# Fitting a Helical Minibinder to a YopX Domain

The surface we are covering is a patch of strands beside a short helical stretch, with a tyrosine on one loop, a phenylalanine on another, and acidic side chains nearby. It belongs to a YopX protein domain-containing protein from Candidatus Saccharimonadia.

Here is the target, possibly one domain of that protein: MKMDKRSIKRFRCWLVESKQYVYDIQKICDGKLIKNFAEILNNPEKYVVEQETGAIDLVKNKMYEGDIAKYRNANYQREVFEWQYGVVVFKNCGFELYNPIKDTTESLTDISISFSKIEVVGNIHENHELLEEK

And here is our starting binder, 94 residues long: SLYELFLRRAKKIVSKKEAEKFARILARAGYFVLNDKISELSKKEKEKLIKELREVIERMKKVIKKNPKNPEKQKAAKKIANIAAAYLHSLREN

This is the structural model for those sequences.
Amino acid sequence: MKMDKRSIKRFRCWLVESKQYVYDIQKICDGKLIKNFAEILNNPEKYVVEQETGAIDLVKNKMYEGDIAKYRNANYQREVFEWQYGVVVFKNCGFELYNPIKDTTESLTDISISFSKIEVVGNIHENHELLEEK
Amino acid sequence: SLYELFLRRAKKIVSKKEAEKFARILARAGYFVLNDKISELSKKEKEKLIKELREVIERMKKVIKKNPKNPEKQKAAKKIANIAAAYLHSLREN
Repeated sequence: MKMDKRSIKRFRCWLVESKQYVYDIQKICDGKLIKNFAEILNNPEKYVVEQETGAIDLVKNKMYEGDIAKYRNANYQREVFEWQYGVVVFKNCGFELYNPIKDTTESLTDISISFSKIEVVGNIHENHELLEEK
Repeated sequence: SLYELFLRRAKKIVSKKEAEKFARILARAGYFVLNDKISELSKKEKEKLIKELREVIERMKKVIKKNPKNPEKQKAAKKIANIAAAYLHSLREN
């Protein structure tokens, strides 16, 4: 049986005090920028860890938990697309886009096969206003 | 494959024969739409595919209407209808 090589799981971290992202924290667990991964995981009030979903948006940006995306769904009754915003969450054993205005979720699989044109436009730490009614 | 995904989903809602038909329609439309290959279709081919996608949508509407006490079946039918509508709309715009 041939063993395949597995890619590492990729993470970013929102640093609560400094209000910025550090990417690829799985690599810096060697002590160069953040002293160790255990400190990050044991201090969630200081470090918000967000996993890469493995999906990309329409302009080839990698998508992470906590990203806010603009996306469209077809409406079979009106035969038109309807645009909305959602946040990437991990729920129901997978990554989904959650629209808090409509209180709906869509799996990233269903979005990809429905040609929904997804674009990351922000994140929950800096752009939460995108998820609010106007 | 796309065919197998749609077949598995449609078999939960309609007969095996209908599911195979709808999976072929959806997989074919999905191939052209999702791979940015709509330009490879002639006008006649697009019109035929649009007509077939409308057939899928209308059949799913009937499933939804005929199963008022089965929310899981309604949800599954709505998902298929919305995918068909997405492909239909994409074909009309290109």

All structures and binding effects here are model predictions, so experiments might tell a different story. Each design makes replacements in the incumbent, the best binder so far, and takes over only by scoring above it.

## K61L, A81N and Y87F

The binder's Lys61 and Ala81 both rest against the target's Tyr76, while its Tyr87 touches target Ile113 and hydrogen-bonds to that residue's backbone. With all three replaced, the design scores far below the incumbent and has no reliable placement. Phenylalanine lacks tyrosine's hydrogen-bonding hydroxyl, but we cannot single out a culprit.

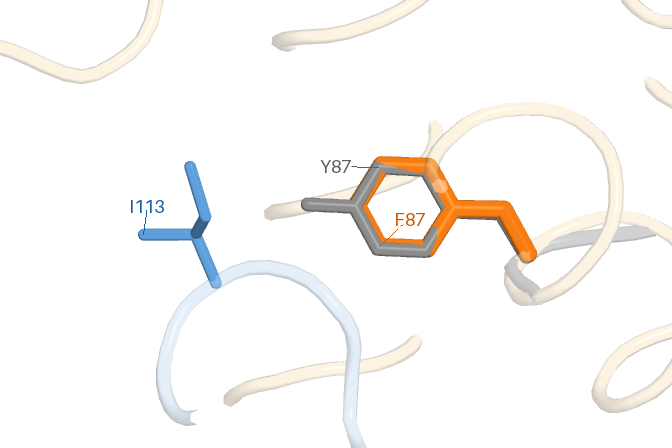
Y87F overlaid on the earlier pose, with the old side chain gray, the new one orange and target Ile113 blue. Throughout, dashed lines are the polar contacts of just the one model drawn; the text counts only contacts that most of the models share.

## V33H

On the binder's second helix, Val33 leans on target Phe115. Histidine here scores about level, so valine stays. The new ring hydrogen-bonds to the backbone of target Ser114, perhaps an even trade for the hydrophobic contact.

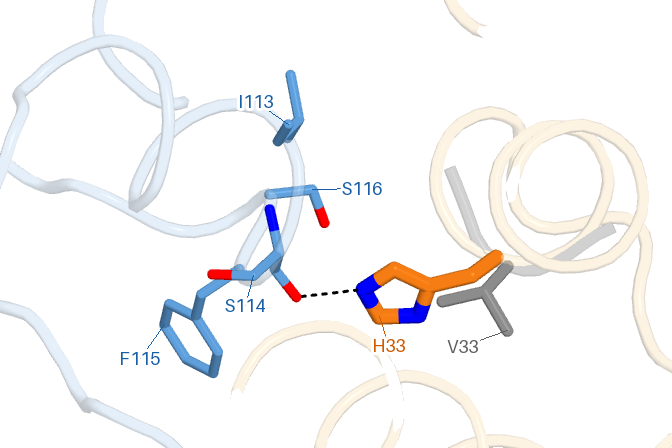
V33H beside target Ile113, Ser114, Phe115 and Ser116.

## L88R

Leu88, on the binder's fourth helix, only grazes target Glu79. The arginine design roughly ties with the incumbent and is set aside. It does form a salt bridge with Glu79, but taking charges out of water may cost as much as pairing them returns.

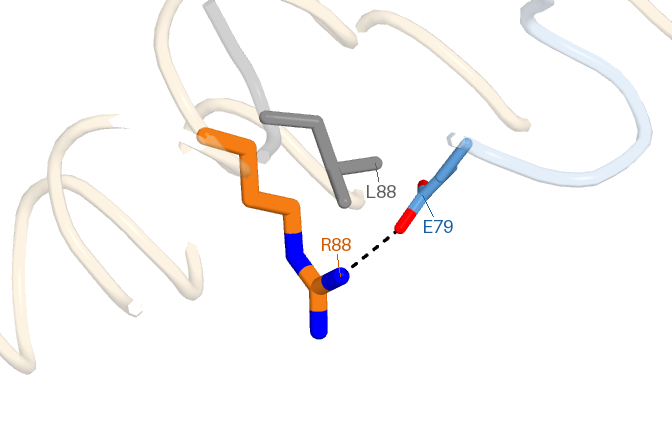
L88R with target Glu79.

## L34V, A81S and A86I

Binder Leu34 meets target Ile113 and Phe115. On helix four, Ala81 meets target Tyr76, and Ala86 lies against target Phe81 and Ser114. This combination scores far below the incumbent. No trustworthy pose emerges, so contacts cannot tell us which replacement is responsible.

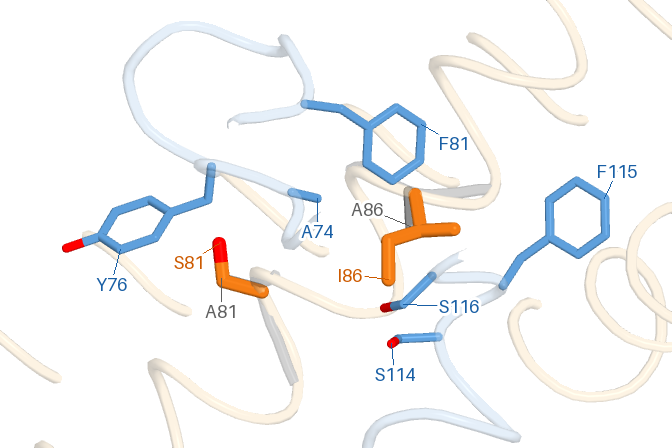
A86I and A81S overlaid on the earlier pose, near target Ala74, Tyr76, Phe81 and Ser114.

## R9M, A81V and A86S

Now the same two alanines change along with Arg9, which reaches from the binder's first helix to form a salt bridge with target Asp110. The result scores below the incumbent, and its placement is uncertain. Methionine cannot pair charges, and valine may crowd Tyr76, but these effects are tangled with that of the serine.

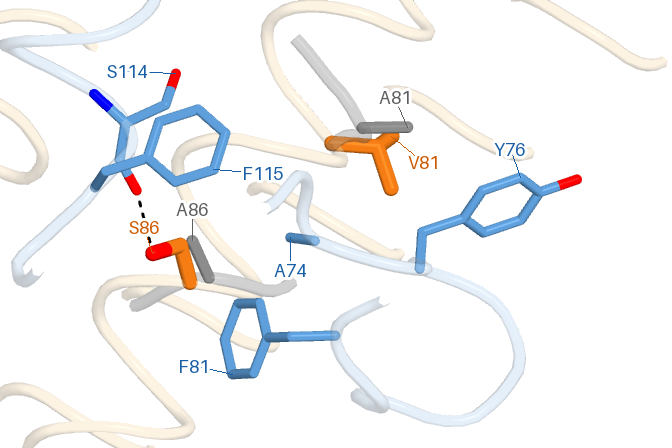
A86S and A81V among target Ala74, Tyr76, Phe81, Ser114 and Phe115.

## F6Y

Phe6, also on the binder's first helix, sits against target Ile113. Adding a hydroxyl leaves the design about level, and the incumbent stands. Tyrosine keeps the same contact, suggesting that the hydroxyl adds little.

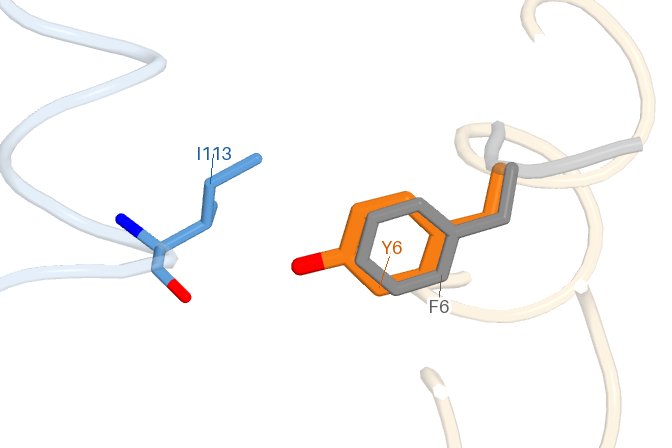
F6Y next to target Ile113.

## F6L

What about exchanging that same ring, the one against target Ile113, for leucine? This design scores above the incumbent, and we carry F6L forward. Leucine only brushes Ile113, so the contacts do not explain the gain. Possibly a smaller side chain lets its neighbors settle more comfortably.

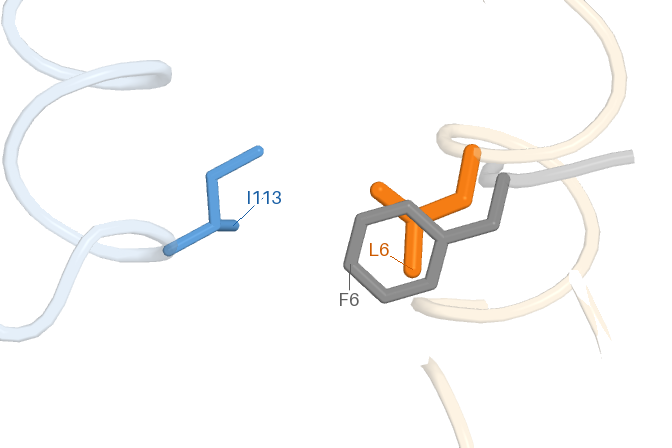
F6L next to target Ile113.

## L34Y, I57K and K61M

In our new incumbent, Leu34 touches target Phe115, while Ile57 and Lys61, on helix three, flank target Tyr76. Replacing all three scores below it.

Binder Met61 still contacts Tyr76, but Lys57 hardly does, and Tyr34 merely skims target Ile56, Ser112 and Ser116. Elsewhere, binder Asn82 and Tyr87 pick up target Asn75 and Ser114, respectively. Meanwhile, binder Arg54 and Arg92 lose their salt bridges to target Glu79, and Ala86 leaves target Phe81. The whole interface seems to shift, which may be the cost.

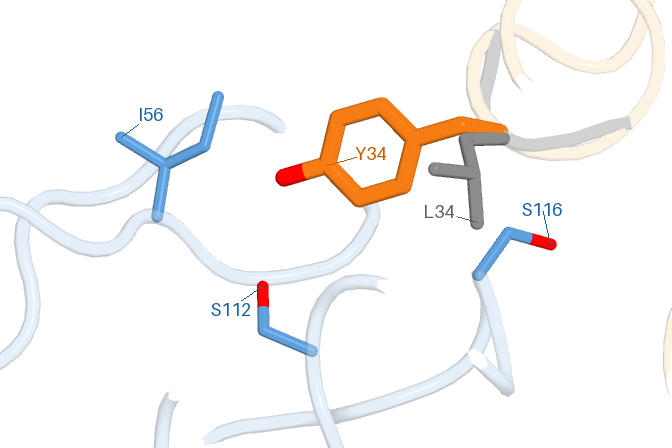
L34Y with target Ile56, Ser112 and Ser116, the old binder overlaid on the new pose.

## A81T

Here binder Ala81, whose methyl group meets target Tyr76, changes on its own. Threonine scores far below the incumbent, with no dependable pose. The likely reading is that the space beside the tyrosine ring fits a methyl group and little more.

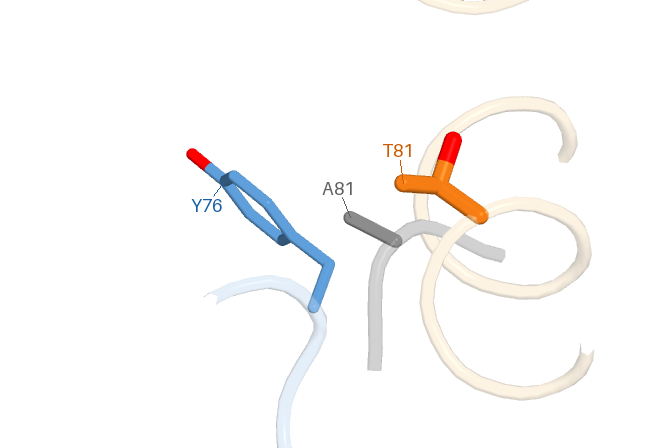
A81T beside target Tyr76.

## R92I

Near the end of the binder's fourth helix, Arg92 forms a salt bridge with target Glu79. With isoleucine there, the design scores below the incumbent. Ile92 finds no lasting partner, and binder Ala86 loses target Phe81. A branched hydrophobic residue may be a poor neighbor for this acidic spot, or may disturb how the helix sits.

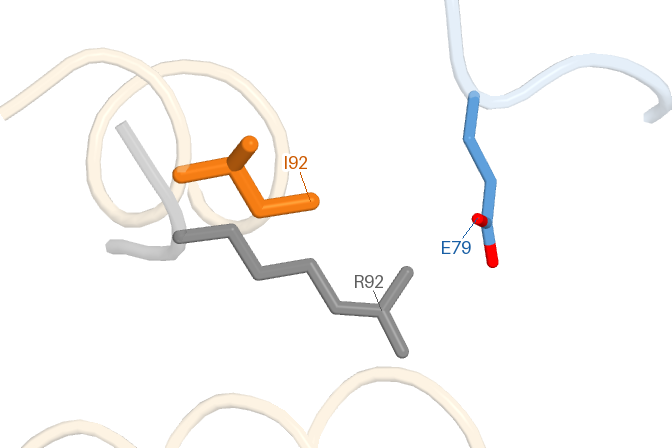
R92I with target Glu79.

## V33K

We return to binder Val33, against target Phe115, and try lysine. It scores below the incumbent. The new positive charge lands near the target's Arg72, so repulsion is a plausible cause, and one that the mostly neutral histidine would have escaped.

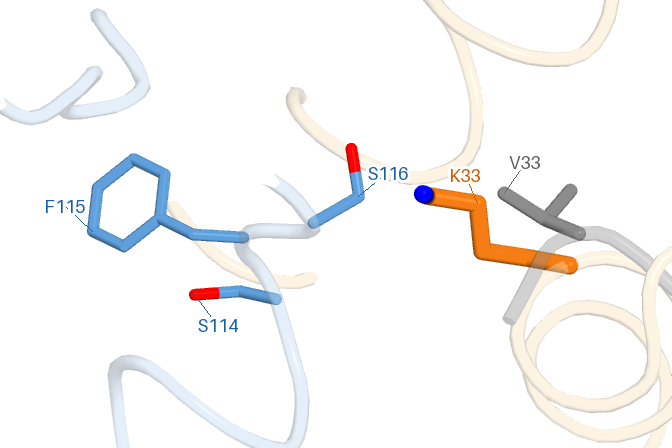
V33K beside target Ser114, Phe115 and Ser116.

## A86G

This replacement removes the methyl group that binder Ala86 presents to target Phe81 and Ser114. The design scores on a par with the incumbent, and we keep alanine. Glycine makes only faint contact with those residues and target Ala74, but binder Tyr87 now reaches Ser114, which may compensate.

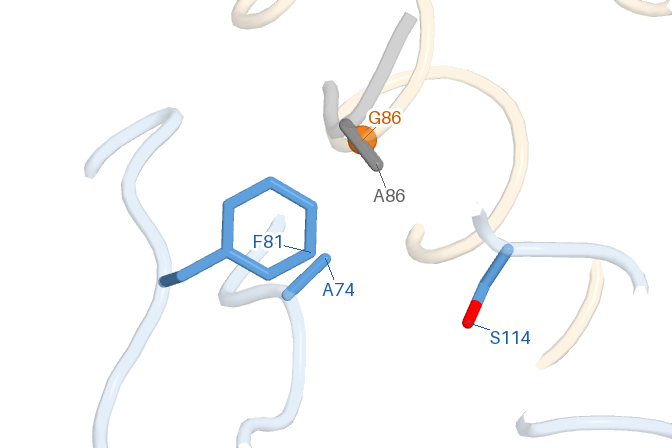
A86G with target Ala74, Phe81 and Ser114.

## L34Y, I64M and K78A

Binder Leu34 lies against target Phe115, while Ile64 on helix three and Lys78 on helix four both touch target Tyr76. Together, their replacements score below the incumbent. Tyr34 and Met64 keep those partners, and binder Tyr87 gains target Ser114. However, Ala78 scarcely reaches Tyr76, and binder Asn82 stops packing against it. Thinner cover around that tyrosine could be the reason, though no replacement is tested alone.

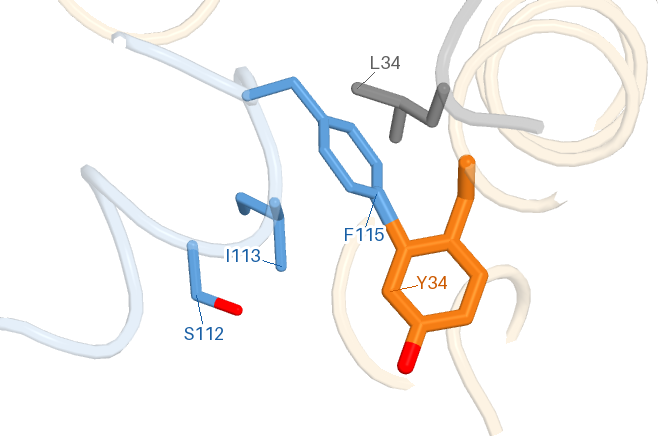
L34Y with target Ser112, Ile113 and Phe115.

## A85M

One helical turn beyond Ala81, binder Ala85 also touches target Tyr76. Methionine here scores far above the incumbent, so A85M joins F6L.

The long side chain keeps Tyr76 and extends to target Ala74 and Glu79. Binder Leu5 also gains target Thr109, although binder Ile64 and Asn82 give up packing against Tyr76. Methionine is flexible and unbranched, and it probably fills space that alanine leaves empty.

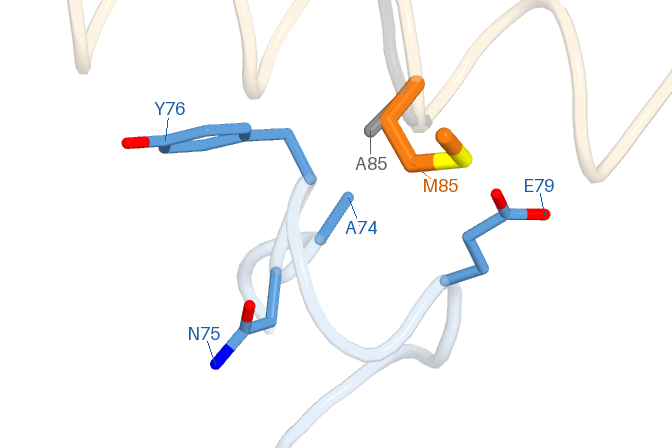
A85M among target Ala74, Asn75, Tyr76 and Glu79.

## A81I

Suppose we now give binder Ala81, still against target Tyr76, a larger hydrophobic side chain too. Isoleucine scores far below the incumbent, and the binder cannot be placed with confidence. Polar threonine and nonpolar isoleucine both fare badly, which points to bulk or branching as the problem.

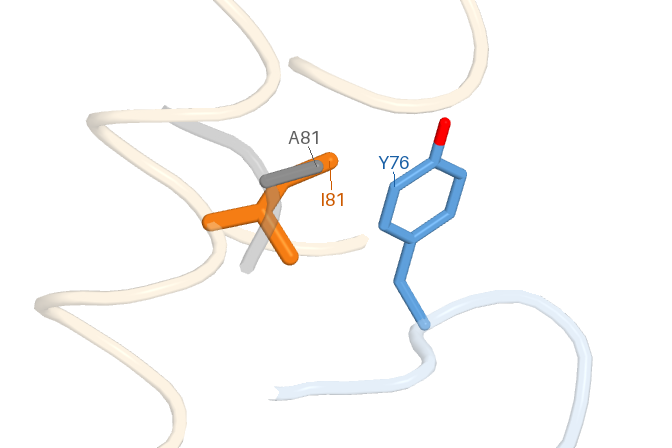
A81I beside target Tyr76.

## N82S

Next door, binder Asn82 rests on target Ala74 and hydrogen-bonds to the backbone at both Ala74 and Tyr76. Shortening it to serine gives a design that scores far below the incumbent. The Ala74 interactions survive, but the bond to Tyr76 disappears, and binder Ile57 loses that tyrosine too. Asparagine's amide can both donate and accept hydrogen bonds, and serine is probably too short to span the same backbone.

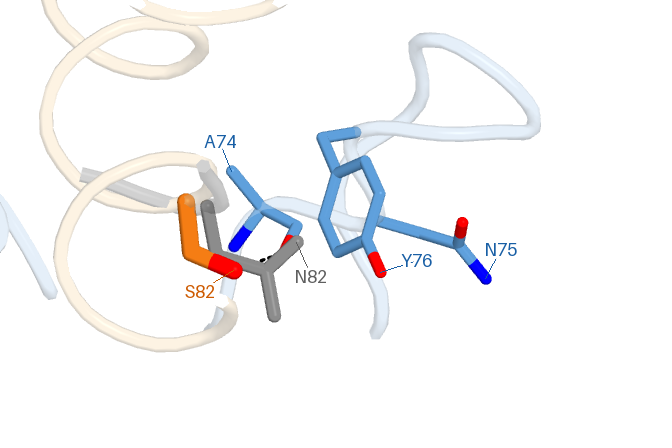
N82S with target Ala74, Asn75 and Tyr76.

## N70S, H89L and S90A

Asn70 sits in a binder loop without a consistent target partner. On helix four, His89 meets target Phe81, and Ser90 meets target Phe115. This design scores above the incumbent, and all three replacements go forward.

Leu89 spreads across target Glu79, Val80 and Phe81, Ala90 keeps Phe115, and binder Leu34 regains target Ile113. Ser70 still has no regular contact. Nonpolar, helix-friendly residues plausibly suit this aromatic patch, but the credit belongs to the set.

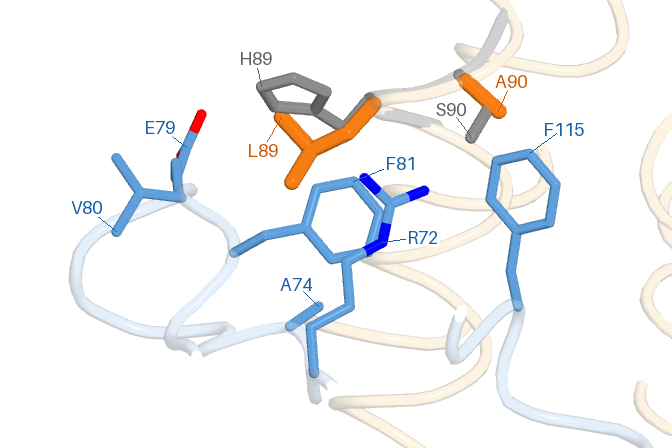
H89L and S90A with target Glu79, Val80, Phe81, Phe115 and nearby residues.

## I64V

By now Ile64, on the binder's third helix, has only glancing contact with target Tyr76. Valine scores about the same, and isoleucine stays. The contact remains marginal, so the missing carbon presumably matters little.

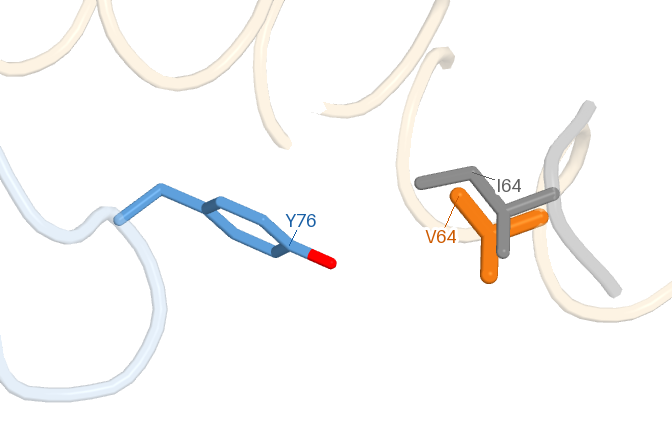
I64V near target Tyr76.

## R92K

Binder Arg92, still paired with target Glu79, now becomes lysine. The design scores roughly level with the incumbent, which remains in place. Notice that Lys92 holds no stable contact, so the salt bridge itself looks dispensable. Given the result with isoleucine, a flexible, positively charged side chain may be enough.

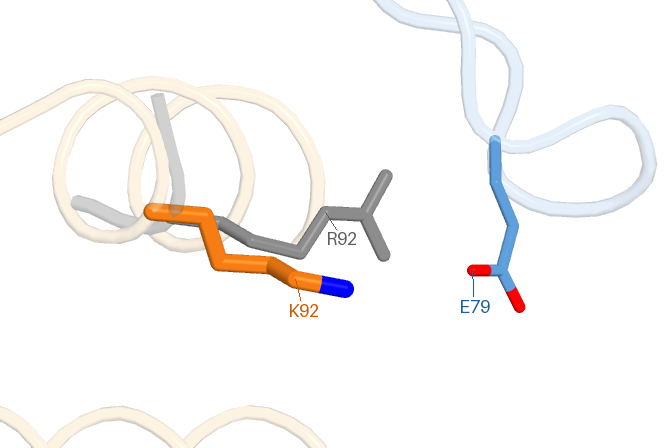
R92K with target Glu79.

## What this target wants

The best design overall carries F6L, N70S, A85M, H89L and S90A. It scores far above the start, and its interface is predicted with confidence.

Here is its sequence: SLYELLLRRAKKIVSKKEAEKFARILARAGYFVLNDKISELSKKEKEKLIKELREVIERMKKVIKKNPKSPEKQKAAKKIANIAMAYLLALREN

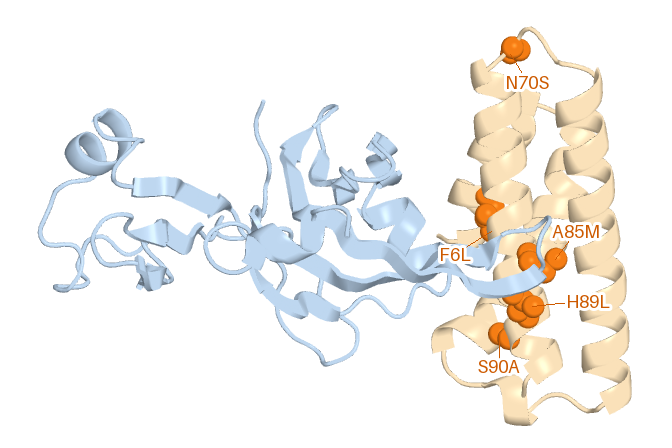
The final complex, with the target pale blue, the binder pale orange and side chains that differ from the start as orange spheres.

The predictions favor a binder that lays its fourth helix across the site and surrounds target Tyr76. That means a small alanine at binder position 81, an asparagine at 82 to bond with the target backbone, and a long, flexible methionine at 85, with binder Ile57, Lys61 and Lys78 completing the enclosure.

They also favor nonpolar cover for the hydrophobic patch. Binder Leu89 and Ala86 meet target Phe81, binder Val33, Leu34 and Ala90 meet target Phe115, and binder Leu2, Leu5 and Ile83 meet target Ile113, whose backbone bonds to binder Tyr87. At binder position 6, leucine is preferred to either aromatic residue tried. Binder Arg9 and Lys79 pair with target Asp110 and Glu106, and binder Arg54 and Arg92 with target Glu79, though an extra bridge from position 88 brings no predicted gain.

On the binder, the predictions argue against bulk at 81, shortening 82 to serine, lysine at 33 and isoleucine at 92. Above all, they favor judging each position by the room it appears to have: Ala81 and Ala85 start out touching the same target tyrosine, yet only position 85 rewards a larger side chain.